A minibinder on the helical surface of a ferritin family protein

The surface covered by this binder runs across several helices of a ferritin family protein from a Clostridiaceae bacterium, mixing aliphatic and aromatic side chains with polar and charged ones. The binder lays two helices against it, joined by a loop and totalling 63 residues. All structures and outcomes here come from computation, not measurement.

Target sequence: MRKDLEILQQGMLNEVEGATFYRLAAEKAEDEEIKENFLTLAEEEDSHYSYLKKMFEAIAEDKKVDFESFVNQVDSPKIFRWGMKEADNPELLVTVYGLAIQNEKKSIDFYRDMQKEVESEDVLKLLKQLEEWEYAHLKQFLPLYDYYKDEWWSDQSFAPF

Starting binder sequence: QDELIDKLLKNFDKLFKDYLEFIRNNFNPSLPKEQFPQFEKKLKRIFKDIKKDFKEKLKKKFQ

Each variant is compared with the working design, which is the starting binder until an improvement replaces it.

F22Q+N28L is predicted to be neutral for binding. Binder F22 rests against target Y145, whereas glutamine makes a hydrogen bond to target Q102. In the loop, position 28 loses contact with target W153 as binder F27 gains it. These exchanges may roughly cancel, and neither substitution is kept.

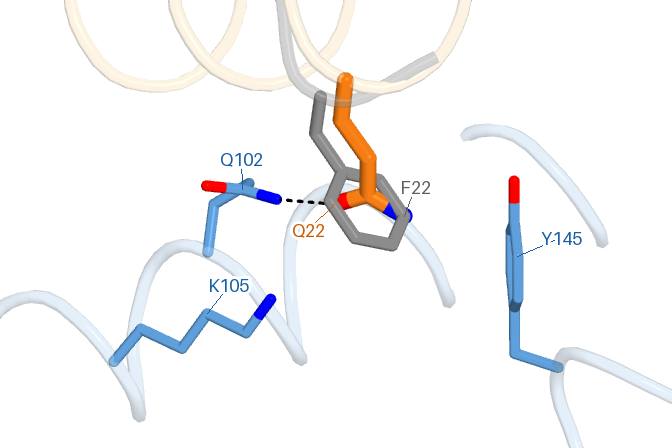
F22Q, with the old side chain in gray, the new one in orange, and target Q102, K105 and Y145 in blue. The close-ups each come from a single predicted structure, whose polar contacts are dashed; the description keeps to bonds found in a majority of the models.

F12M appears in the model to impair binding. Methionine still meets target F21, but the backbone hydrogen bond to target E17 disappears, as does the contact of binder F54 with target L24. A flexible chain may support the surrounding packing less well than a rigid ring. The binder keeps F12.

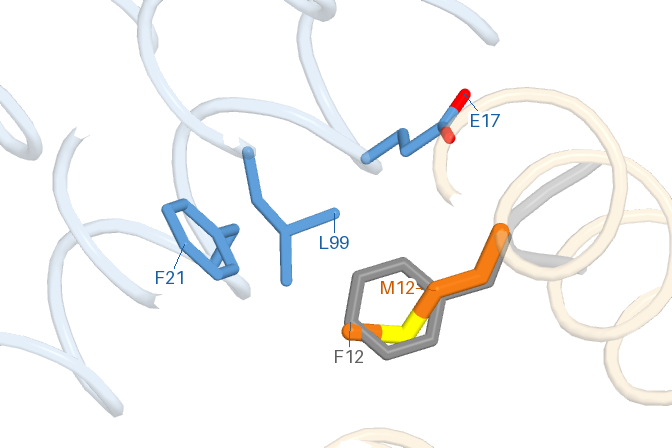
F12M beside target E17, F21 and L99.

After Q35K, the predicted interface is more stable. Glutamine at this position, early in the second helix, has no lasting contact with the target, while lysine lies against target F158. Its longer run of methylene groups probably gives it the reach and the nonpolar surface to meet the ring. Q35K enters the working design.

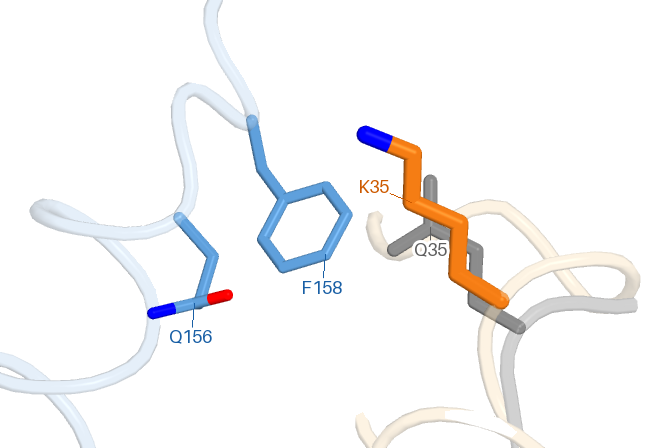
Q35K with target Q156 and F158.

The binder is next changed by F39K+I46V, and stronger binding is predicted. Both positions lie in the second helix. Binder F39 touches target W152, W153, Q156 and F158; lysine keeps the tryptophans and adds a hydrogen bond to the backbone of target W152. Valine preserves the contacts of isoleucine with target E91, L92 and T95, and binder F36 gains target W153. Lysine's combination of a hydrocarbon stem and a polar tip may suit this site, but the effects of the two substitutions cannot be separated. Both are carried forward.

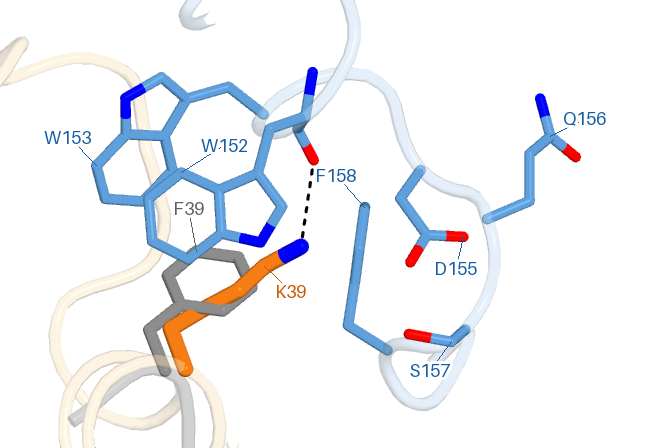
F39K among target W152, W153, Q156 and F158.

F12Y+F54M is expected to be highly detrimental to binding. Tyrosine in the first helix keeps target F21 and adds E17, while methionine in the second retains target T20, F21 and L24. The losses occur elsewhere: binder K7, D18 and I50 part from target L13, Q102 and L92, respectively. Altering both rings around target F21 may disturb how the helices sit, although the local contacts do not explain so large a decline. The variant is dropped.

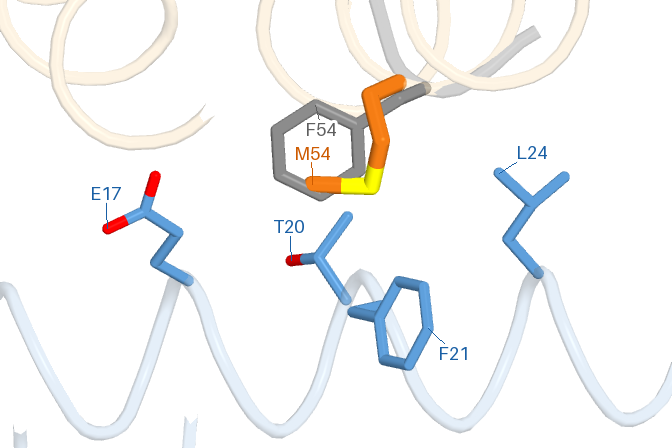
F54M facing target E17, T20, F21 and L24.

K39I appears to have little effect on predicted binding. Isoleucine cannot make the hydrogen bond to the backbone of target W152, but it retains both tryptophans and reaches target F158. Added nonpolar contact may compensate for the missing bond. The working design keeps lysine.

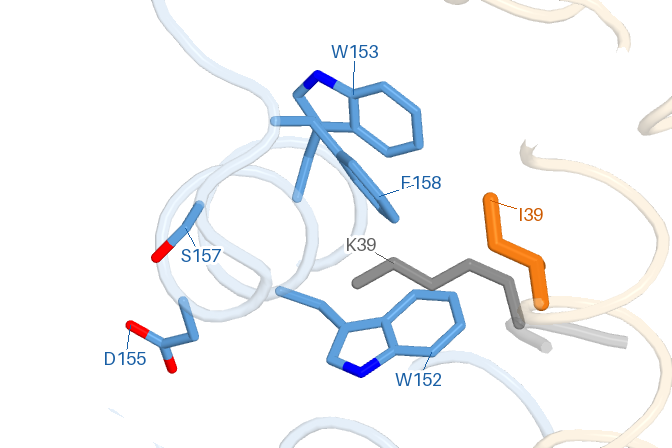
K39I near target W152, W153 and F158.

The modelled interface after K35Y+I50T is far less stable. Binder K35 by now only grazes target F158, and tyrosine instead lies against target W153 and bonds to its backbone. Midway along the second helix, however, the packing of binder I50 against target L92, T95 and L99 gives way to faint contacts with target L24, K28 and L92. A small polar residue on this largely nonpolar patch is a plausible cause, though it is not tested alone. Neither substitution is retained.

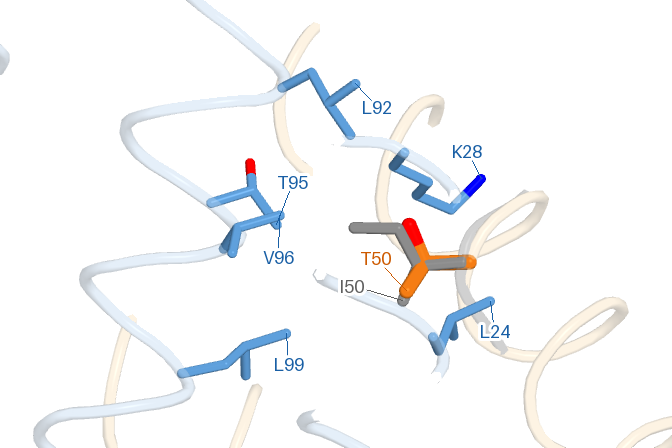
I50T with target L24, K28, L92, T95 and L99.

With F16L+L31P, what follows is a large predicted loss of binding. Binder F16, in the first helix, sits against target L99, which leucine scarcely reaches. Proline maintains the loop's contact with target W153, while binder F54 loses target L24. Either thinner packing or proline's restriction of the backbone could be responsible, and the pair is discarded.

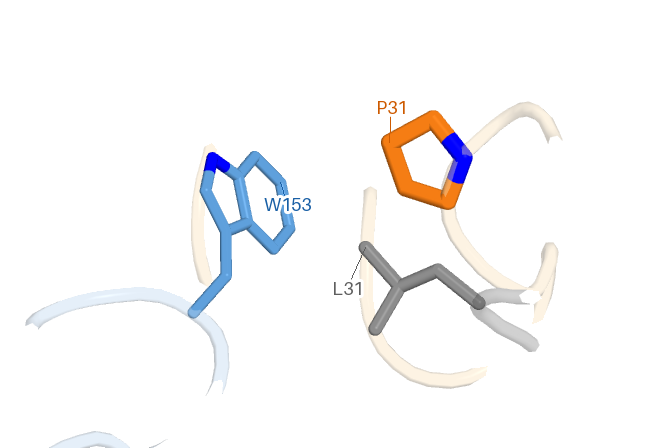
L31P beside target W153.

F16A+K35Q is predicted to be strongly detrimental relative to the working design. Alanine leaves only a trace of the contact with target L99, and binder F12 shifts from target F21 to L99, as though filling the vacancy. Glutamine exchanges a marginal contact with target F158 for one with A159. Removing the ring probably matters, but the variant also reverses an earlier favorable substitution. The working design stands.

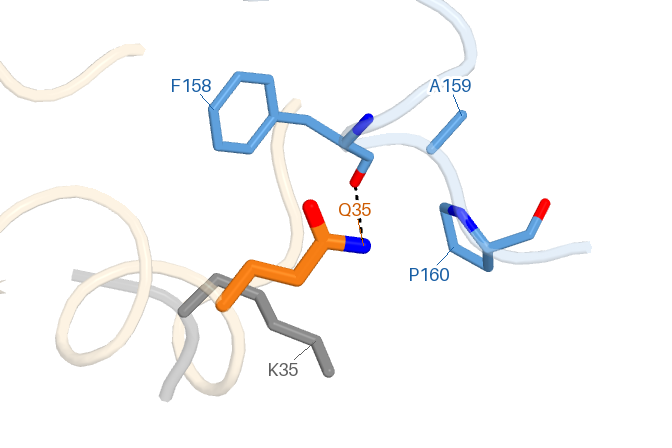
K35Q near target F158, A159 and P160.

L4I+K35R appears to leave computed binding about the same. Near the binder's N terminus, isoleucine brushes target L13 as lightly as leucine does. Arginine meets target F158 more fully than lysine, without a net benefit for the pair. The two long, positive side chains may be interchangeable here, and the variant is not adopted.

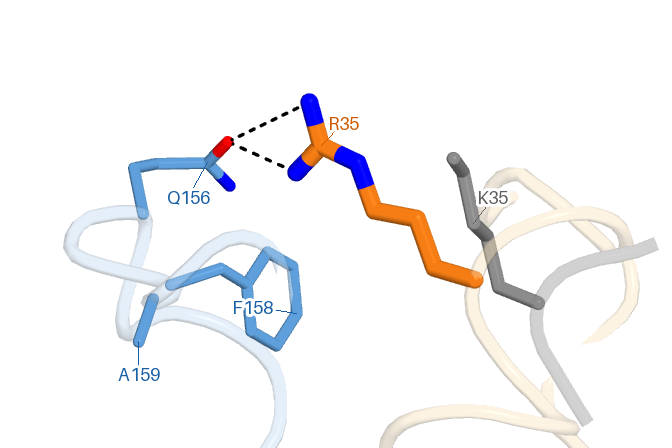
K35R with target Q156, F158 and A159.

After D53E, the interface is predicted to be as stable as before. Either acid at this second-helix position touches target L24 and forms a salt bridge with target K28. Glutamate also comes close to the like charge of target E27, at no evident net cost. Preserving the salt bridge may be what counts, and aspartate stays.

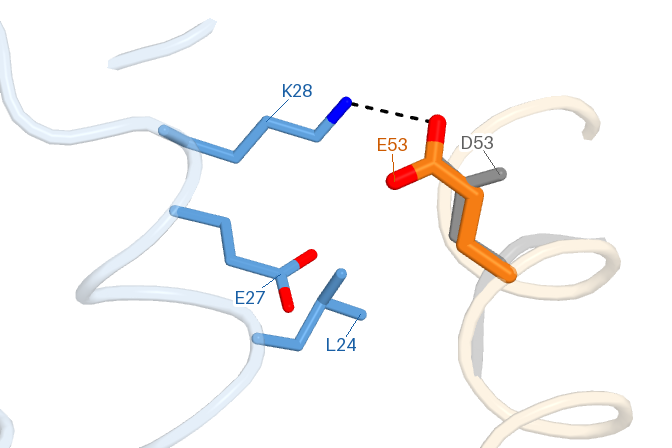
D53E facing target L24, E27 and K28.

The binder is changed by K35F+K39Y, and predicted binding falls sharply. Phenylalanine makes fuller contact with target F158. Tyrosine keeps target W152 and W153 but loses lysine's hydrogen bond, and binder D18, Y19 and L31 lose contact with target Q102, T95 and W153, respectively. Since K39I gives up the same bond harmlessly, the added bulk or the removal of both positive charges is a likelier explanation. Both lysines remain.

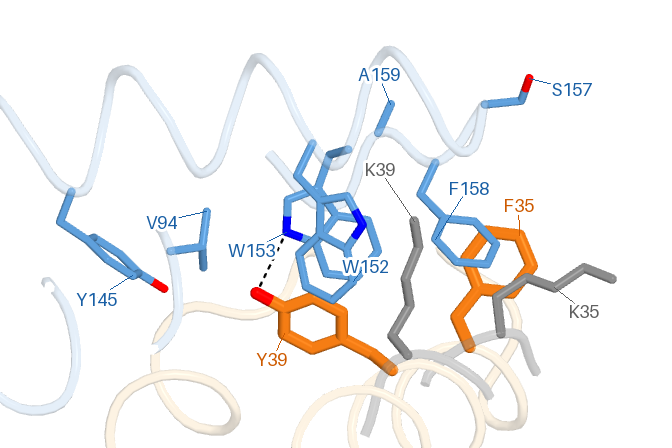
K35F+K39Y among target Y145, W152, W153 and F158.

N11H+F12L is expected to be detrimental to binding. Histidine adds a hydrogen bond to target E17, which asparagine already touches. Next to it in the first helix, leucine loses target F21 and only skims E17. The substitutions are not separated, but the result agrees with F12M in suggesting that position 12 benefits from its phenyl ring. The pair is set aside.

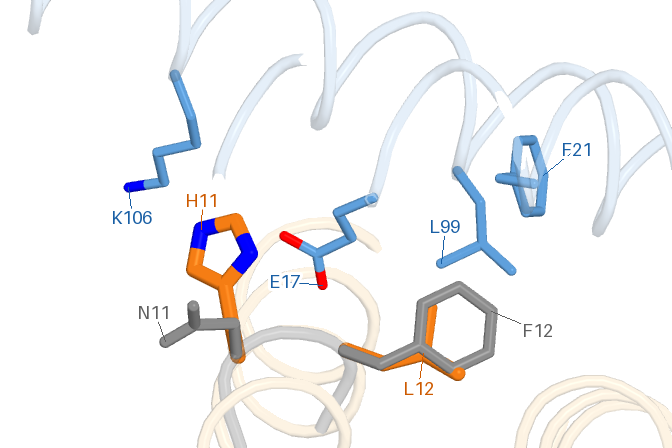
N11H+F12L with target E17, F21, L99 and K106.

K35S+D53W appears to weaken binding in the model. Serine loses even the light contact of lysine with target F158. Tryptophan spreads over target L24, E27 and K28 but cannot form aspartate's salt bridge, and neighboring binder F54 loses target T20. Broader coverage may be a poor exchange for charge pairing, although shortening position 35 could also contribute. Neither change is kept.

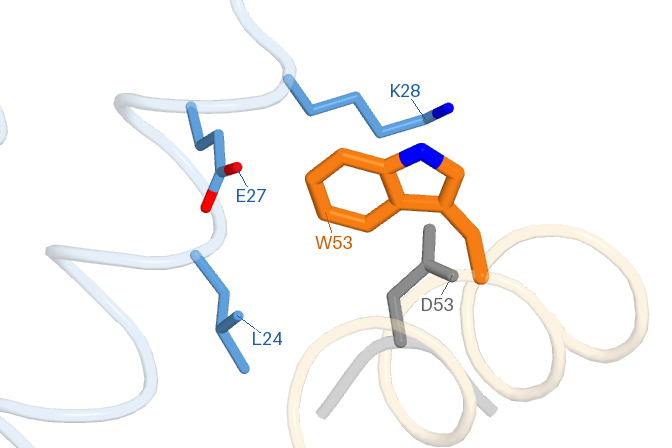
D53W beside target L24, E27 and K28.

The computed interface after L4F is less stable. Phenylalanine settles against target L13, which leucine hardly meets, while binder K61 loses target V16. The larger ring may displace the adjacent end of the second helix, so that a local gain costs contact elsewhere. Leucine is retained.

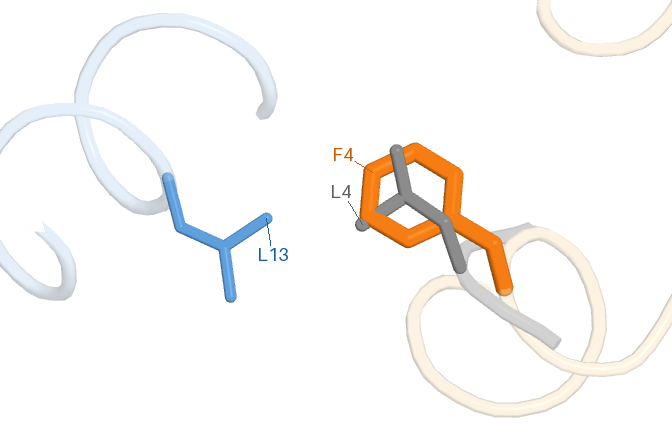
L4F next to target L13.

When the binder is changed by K7N+L15R, impaired binding is predicted. In the first helix, asparagine gives up lysine's contact with target L13. Arginine keeps leucine's partners, target Q102, N103 and K106, but brings a positive charge close to that lysine. Repulsion and lost packing may both contribute, and the working design is unchanged.

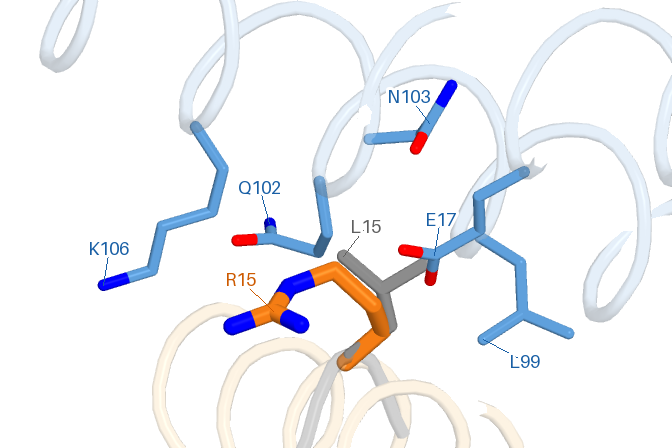
L15R among target Q102, N103 and K106.

F16L+I50M is predicted to be unfavorable for binding. Leucine does reach target L99 in this variant. Methionine also touches that residue, but turns from target L92 and T95 toward F21 and L24, while binder F12 loses target F21. Both replacements are hydrophobic, which suggests that shape matters here as well as nonpolar character. The variant is dropped.

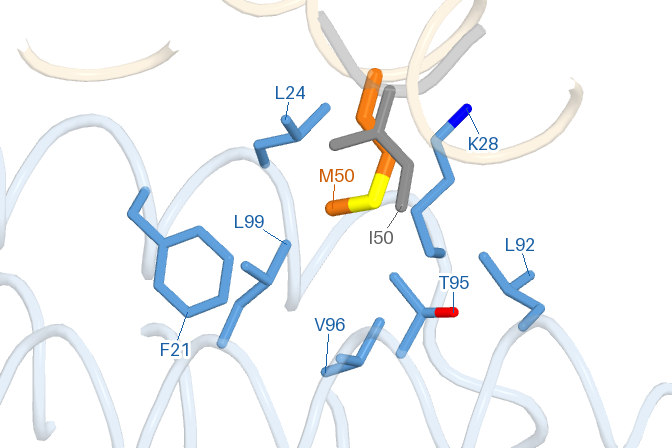
I50M with target F21, L24, L92, T95 and L99.

I23F+F27H appears to improve predicted binding. Late in the first helix, binder I23 touches only target W153; phenylalanine extends across target K149, W152 and W153, with a backbone hydrogen bond to K149. In the loop, binder F27 has no persistent partner, whereas histidine meets target K149 and W153 and hydrogen-bonds to that lysine. Binder Y19 and F22 also gain contacts. A broad ring beside a polar one plausibly suits this patch of tryptophans and lysine, though neither can be credited alone. Both are kept.

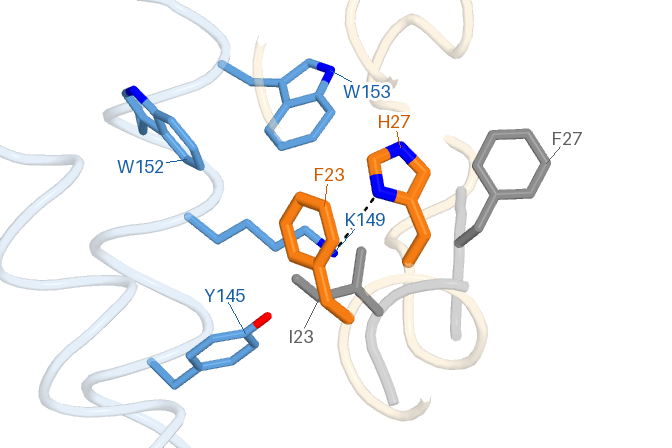
I23F+F27H beside target Y145, K149, W152 and W153.

The best design overall carries I23F+F27H+Q35K+F39K+I46V and is predicted to bind far better than the starting binder, with a confidently modelled interface.

Final binder sequence: QDELIDKLLKNFDKLFKDYLEFFRNNHNPSLPKEKFPQKEKKLKRVFKDIKKDFKEKLKKKFQ

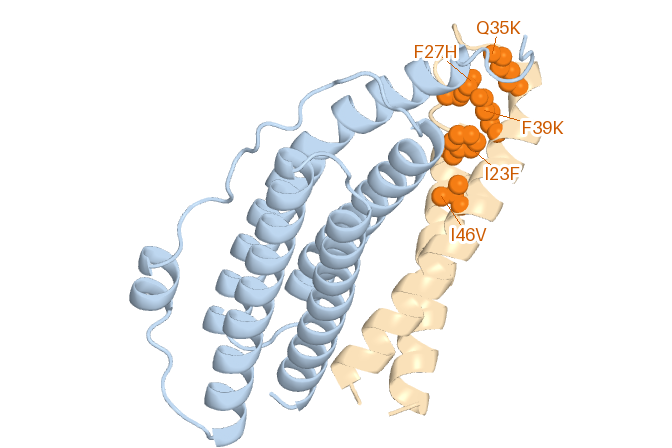
The final complex, with the target in pale blue, the binder in pale orange, and side chains that differ from the start as orange spheres.

The predictions favor a binder with a closely fitted nonpolar center: phenylalanines at positions 12 and 54 around target F21, phenylalanine at 16 against target L99, and isoleucine at 50 near target T95. Of these, only position 12 is tested alone. Binder Y19, never varied, adds packing and a hydrogen bond to the backbone of target V94. Either acid serves at position 53, opposite target K28.

The predicted gains all include changes facing target K149, W152, W153 or F158. That region favors phenylalanine at binder position 23 together with histidine at 27, a long positive side chain at 35, and lysine or isoleucine at 39, with valine accommodated at 46. The predictions argue against smaller, more flexible or more polar residues in the center and against a bulky ring at 4. On the evidence of paired substitutions, they also discourage aromatic rings at both 35 and 39, proline at 31, loss of the acid at 53, and a positive charge at 15 beside target K106.